The target is an HTH marR-type domain-containing protein from Negativicutes.

Target sequence: MDEEALHILLLLGFHRSNREIGRRIKREGLMPGQPKILEYLWFHDGASQKDISRECIIDKSTVTSLLKRMEKLDLIRKETRPDDQRGINIYLTDKGWEKAKEIRKVIYATDDAMWQGIPEEEKQQFMRTFHKIIANQKKWGD

Starting minibinder sequence: MEKLTEEDILLMQISNDFFYKTFELGVDPDDYDKVLKKIIEKFGIKYTVKEFKEKLKELNKRL

Predicted complex (target, then binder):
Amino acid sequence: MDEEALHILLLLGFHRSNREIGRRIKREGLMPGQPKILEYLWFHDGASQKDISRECIIDKSTVTSLLKRMEKLDLIRKETRPDDQRGINIYLTDKGWEKAKEIRKVIYATDDAMWQGIPEEEKQQFMRTFHKIIANQKKWGD
Amino acid sequence: MEKLTEEDILLMQISNDFFYKTFELGVDPDDYDKVLKKIIEKFGIKYTVKEFKEKLKELNKRL
């Protein structure tokens, strides 16, 4: 295989990034999927389970399972809405806010590690070019 | 660095799909091996979960 081809570089980059993110998240004691919910609640504390399922693109049964486990870890609390007994709002606990902060730091630190030793102007040029590539891909549609 | 084989490509593709399904979509950790087995079957490699994990470890040493 041609290691210099764009599709190979994308594959390698994604593979190595996923492995490192997975390693770092595992050290934080989180299950996959939970970082996505934690990040959503960081910006939308008090969201409903329906909001989480819709906006995080996680099916309802999986969200229910993940939230149950997060509640056992004291990362969230559930609150029944006073005006709708079927409505459940999800809030970060103090531990949940701290964990979300830690996870965000892990993700951005992984990004920073990828740029280590690369001059800022090379980074910026790569990012401009890669955004153009993404824009071309968006034209493909379905 | 050694050239990537067709098997190396498949191992990375399976690993990425597993990461997406487990990390991004979320699944119960008790189901990880079941999910991984289905992905291996989808890509047509006749490996057990154990064999896949060993092959992936060897690949990662080369990467």

All structures and binding effects here are computed predictions, not experimental measurements.

What happens when the binder's first helix takes the mutation I9Y? The complex is predicted to be about as stable as before. Ile9 lies against the target's Met1 and Leu11, and tyrosine keeps these contacts while also reaching Ile8. The extra reach brings no clear benefit, so the starting design stays.

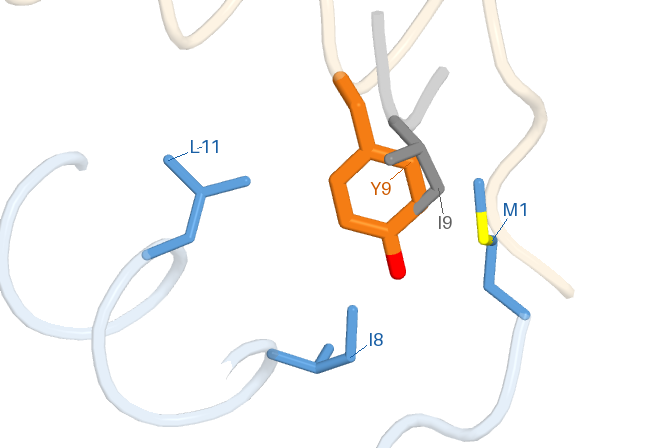
I9Y beside the target's Met1, Ile8 and Leu11, with the old side chain gray, the new one orange and target residues blue. These views use one predicted model apiece and draw its polar contacts as dashes; some don't hold up in repeat predictions, and the text doesn't count them.

How does the same helix respond to M12L with E24W? The pair is predicted to stabilize the complex greatly. Leucine keeps methionine's contacts with the target's Leu11 and His15, though not with its Leu12. Glu24 formed a salt bridge with the target's Lys36; tryptophan instead packs against Ile21, Pro35 and Ile107, hydrogen-bonds to Asn18 and makes a backbone-to-backbone hydrogen bond with Lys36. Nearby, the binder's Asn16 trades its bond to Asn18 for bonds to the target backbone at Leu11 and His15.

Burying a large ring among nonpolar residues plausibly outweighs the salt bridge, although the two mutations are not tested separately. Both carry forward in the best design so far.

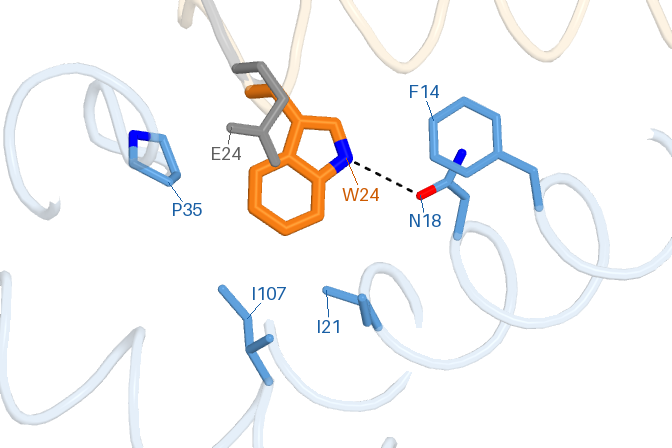
E24W, with the old binder laid onto the new pose, near the target's Phe14, Asn18, Ile21, Pro35 and Ile107.

What do G26T and N60Y do together? They are predicted to destabilize the complex severely. Gly26, in a binder loop, hydrogen-bonds through its backbone to the target's Gln34, while Asn60, in the third helix, bonds to the target's His15 and rests against Arg19. The variant has no reliable pose, so its contacts cannot be read. Branched threonine may resist a loop shape that glycine allows, or tyrosine may be too bulky.

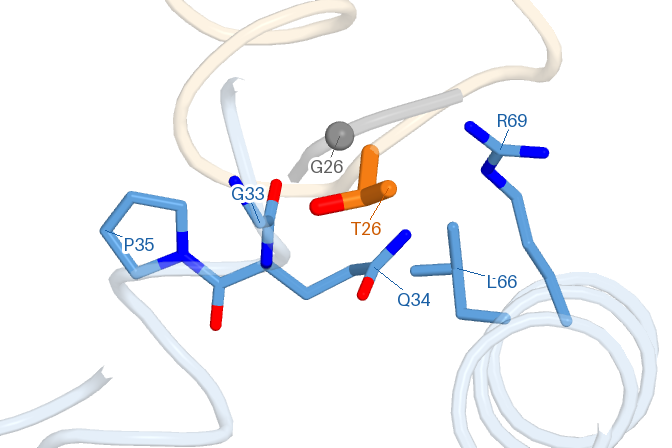
G26T, laid onto the earlier design's pose, near the target's Gly33, Gln34, Pro35, Leu66 and Arg69.

What about F19Y with L25F, both in the first helix? A large destabilization is predicted. In the best design so far, Phe19 lies against the target's Asn18, Ile21 and Gly22, and Leu25 against its Ile58 and Leu66. Both replacements add bulk, which might crowd these sites, but the variant's placement is too uncertain to tell.

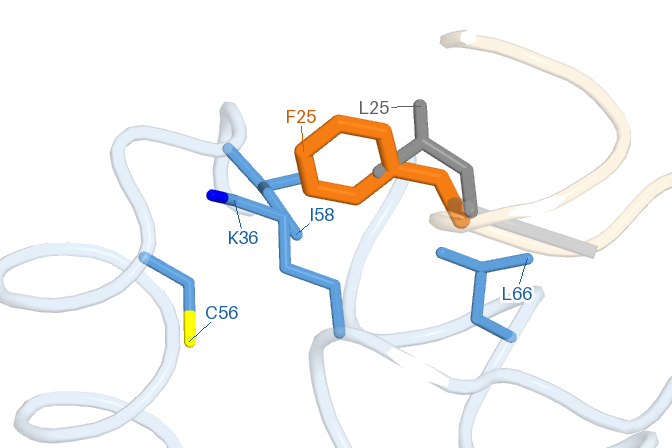
L25F, laid onto the earlier design's pose, near the target's Lys36, Cys56, Ile58 and Leu66.

Does M1H, at the binder's very beginning, make a difference? It is predicted to stabilize the complex. Methionine only grazes the target's Glu3, and histidine has no lasting contact with the target, so the contacts do not explain the gain. His1 joins the best design so far.

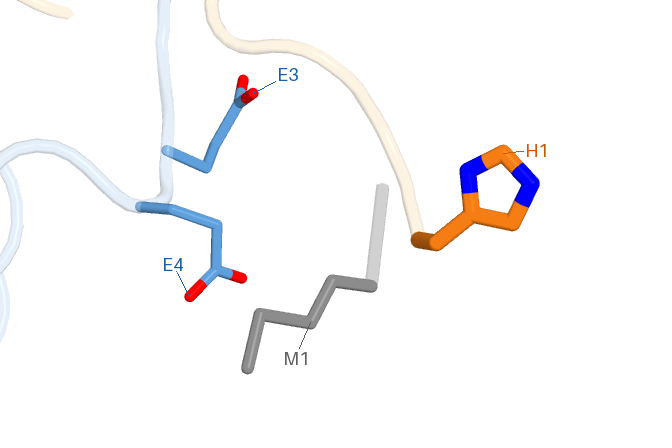
M1H near the target's Glu3 and Glu4.

How does L4Y fare in that same opening loop? Predicted stability is essentially unchanged. Leu4 packs against the target's Glu3 and Leu12, with backbone hydrogen bonds to its Met1 and Glu3. Tyrosine gives up those bonds and lies against the target's Ile8 and Leu12, perhaps an even exchange. Leu4 stays.

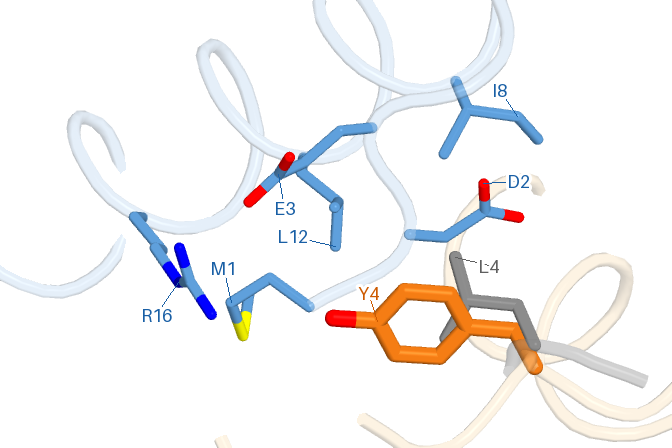
L4Y near the target's Met1, Asp2, Glu3, Ile8, Leu12 and Arg16.

What does a single added hydroxyl do, in F23Y? It is predicted to destabilize the complex sharply. Phe23, in the first helix, sits among the target's Ile21, Ile25, Pro32, Pro35 and Ile107. Tyrosine loses Ile107, and its binder neighbors suffer too: Phe19 leaves Gly22, Tyr20 leaves Lys36, and Trp24 loses its bond to Asn18. This nonpolar pocket probably offers neither room nor a partner for a hydroxyl. Because the mutation comes alone, the loss can be assigned to it.

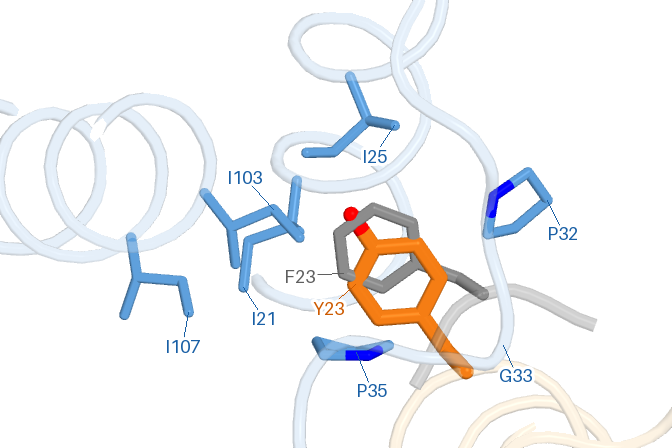
F23Y among the target's Ile21, Ile25, Pro32, Gly33, Pro35, Ile103 and Ile107.

What follows from E6V, early in the first helix? The complex is predicted to be neither more nor less stable. Glutamate and valine both touch the target's Met1, suggesting that charge matters little at this spot. Glu6 remains.

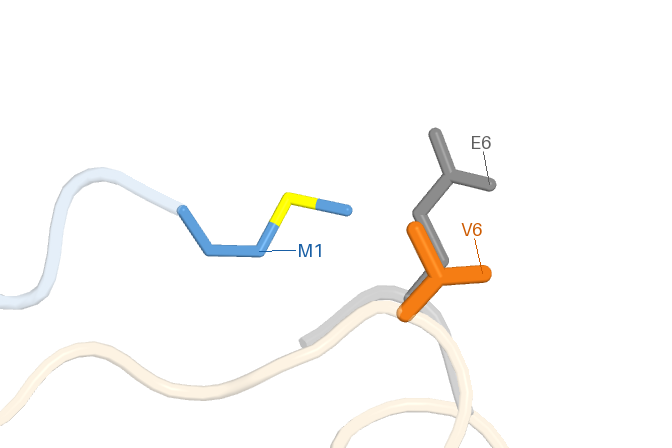
E6V beside the target's Met1.

Suppose F19W is combined with W24E? The prediction is a heavily destabilized complex. Tryptophan at binder position 19 touches the target's Phe14 and Asn18 but loses Ile21 and Gly22. Glu24 merely brushes Lys36, without recovering its original salt bridge. Moving the large ring along the helix apparently does not replace what Trp24 supplies.

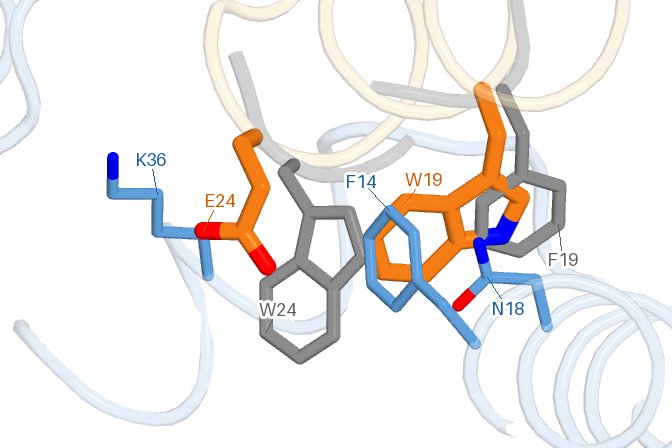
W24E and F19W, with the old binder laid onto the new pose, near the target's Phe14, Asn18 and Lys36.

Where do G26N and L63D lead? Together they are predicted to destabilize the complex greatly, and no dependable pose emerges. The binder's terminal Leu63 normally packs against the target's Leu12 and bonds through its backbone to Arg16. Charged aspartate would be a poor partner for that leucine, while asparagine may disturb the loop's bond to the target's Gln34. Either could be responsible.

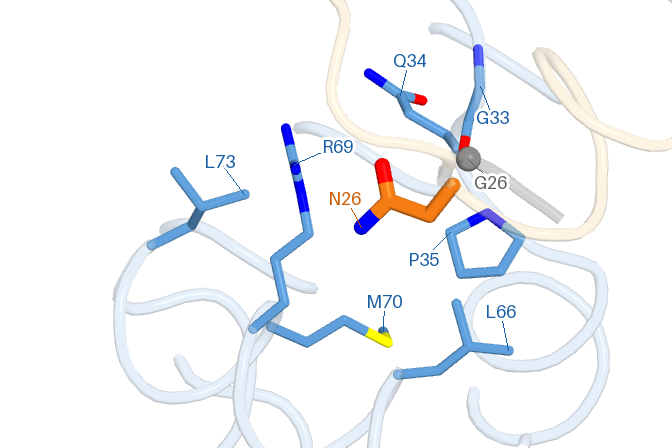
G26N near the target's Gly33, Gln34, Pro35, Leu66, Arg69, Met70 and Leu73.

What is the effect of L4M with L12F? This variant is predicted to destabilize the complex, though more moderately. Met4 still touches the target's Leu12 but lacks leucine's backbone bonds to Met1 and Glu3. The binder's Phe12 keeps the target's Leu11 and His15 and adds its Leu12, which the binder's Leu63 no longer reaches. Tyr4 lost the same backbone bonds without a clear cost, so crowding by Phe12 is a plausible, unproven cause.

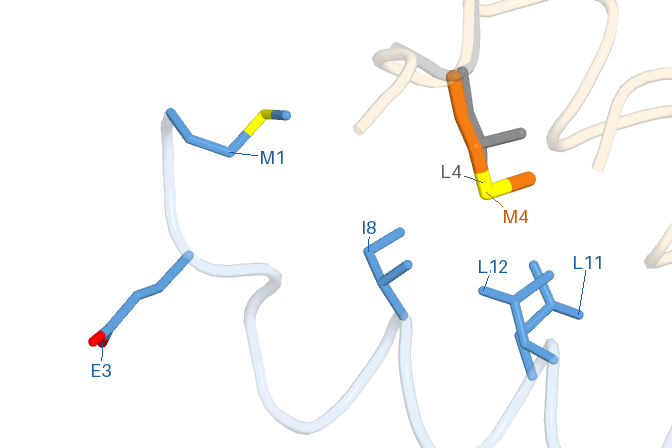
L4M near the target's Met1, Glu3, Ile8, Leu11 and Leu12.

How do two tyrosines, F19Y and W24Y, compare with the rings they replace? They are predicted to destabilize the complex strongly. The pose shifts: Tyr19 lies against the target's Phe14 and Asn18, while Tyr24 touches Phe14 and keeps a backbone bond to Lys36 but leaves Ile21, Pro35 and Ile107. The binder's Leu25 also loses Ile58, and new contacts from its Pro29 to Met31 and Arg69 do not compensate. An aromatic ring alone seems insufficient; shape and polarity probably matter too.

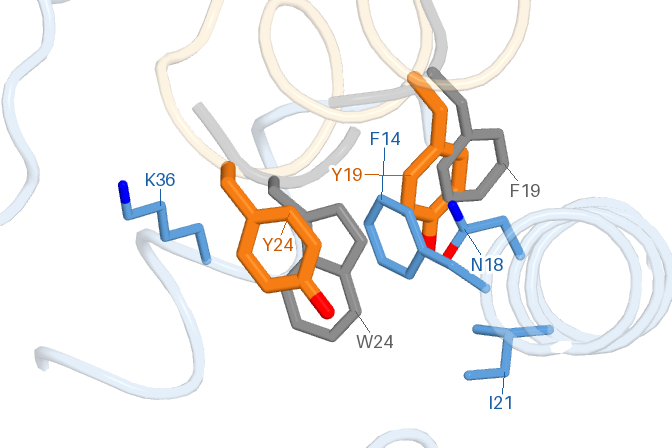
W24Y and F19Y, with the old binder laid onto the new pose, near the target's Phe14, Asn18, Ile21 and Lys36.

What comes of S15H with W24L? Again a major destabilization is predicted. Histidine preserves serine's hydrogen bond to the target's His15 and adds packing against it. Leu24, however, only skims Lys36, and the binder's Phe19 slips off Ile21 and Gly22. Leucine is nonpolar but probably too short to stand in for tryptophan, although a cost from the histidine cannot be excluded.

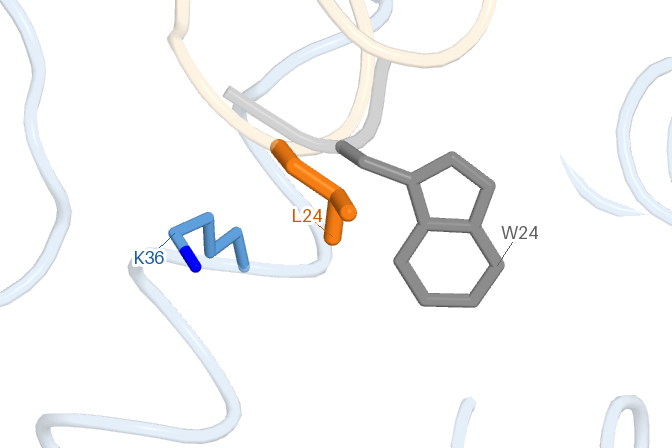
W24L, with the old binder laid onto the new pose, beside the target's Lys36.

And W24D paired with G26Q? These are predicted to destabilize the complex profoundly, leaving no trustworthy pose. Aspartate puts a small charged group where tryptophan covered nonpolar target surface, and glutamine may strain the loop beside the target's Gln34. Every variant replacing Gly26 has lost a reliable pose, but always with a second mutation present.

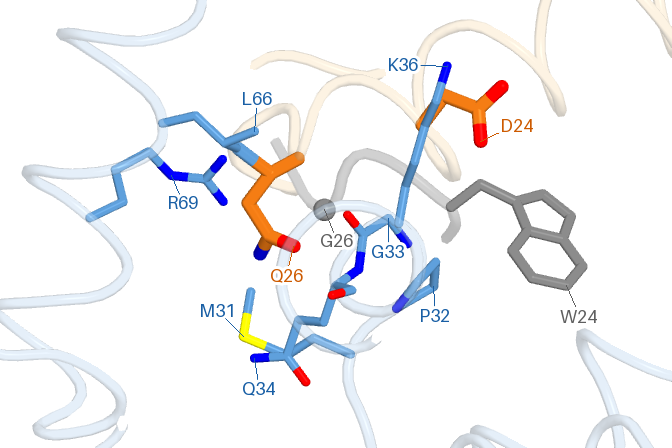
G26Q and W24D near the target's Met31, Pro32, Gly33, Gln34, Lys36, Leu66 and Arg69.

How do F19Y and L25F behave now that the binder carries His1? The pair is still predicted to destabilize the complex greatly. This time contacts can be read: Tyr19 retains only the target's Asn18, and Phe25 touches Ile57 instead of Ile58 and Leu66. The binder's Phe23 loses Pro32, and Trp24 loses its bond to Asn18. The larger side chains appear to unseat this stretch of helix.

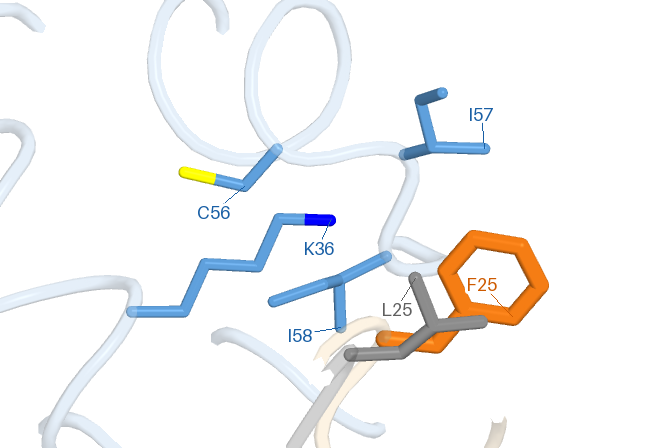
L25F, with the old binder laid onto the new pose, near the target's Lys36, Cys56, Ile57 and Ile58.

What do Q13E and D33E change? They are predicted to stabilize the complex. Gln13, in the first helix, packs against the target's Leu11, which glutamate hardly reaches. Position 33, in the second helix, has no persistent target contact with either side chain. The contacts leave this gain unexplained, and both mutations are kept.

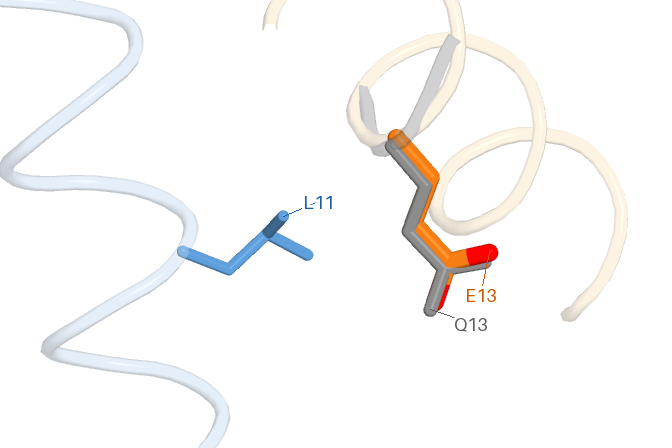
Q13E beside the target's Leu11.

That variant is the best overall. It carries M1H, M12L, Q13E, E24W and D33E, has a confidently modelled interface, and is predicted to form a far more stable complex than the starting design.

Final sequence: HEKLTEEDILLLEISNDFFYKTFWLGVDPDDYEKVLKKIIEKFGIKYTVKEFKEKLKELNKRL

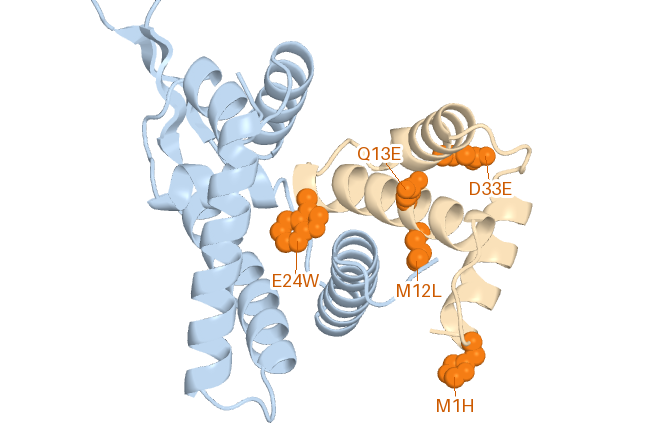
The final complex, with the target pale blue, the binder pale orange and side chains that differ from the start as orange spheres.

So what does this target want from a binder? The predictions favor a closely fitted nonpolar cluster on the first helix: Phe19 against the target's Ile21 and Gly22, Phe23 in the pocket lined by Ile21, Ile25, Pro32, Pro35 and Ile107, and Leu25 against Ile58 and Leu66. Beside them they favor Trp24, which both covers nonpolar surface and hydrogen-bonds to the target's Asn18.

Around this core, the favored design keeps Leu12 against the target's Leu11 and His15, Asn16 bonded to the target backbone, Gly26 beside Gln34, Asp28 paired with Arg69, Asn60 bonded to His15, and Leu63 against the target's Leu12. Binder positions 4, 6 and 9 appear more tolerant.

The clearest thing to avoid is a hydroxyl on the ring at binder position 23. On the less direct evidence of paired mutations, the predictions also disfavor larger side chains at 19 and 25, smaller ones at 24, and replacing the glycine at 26.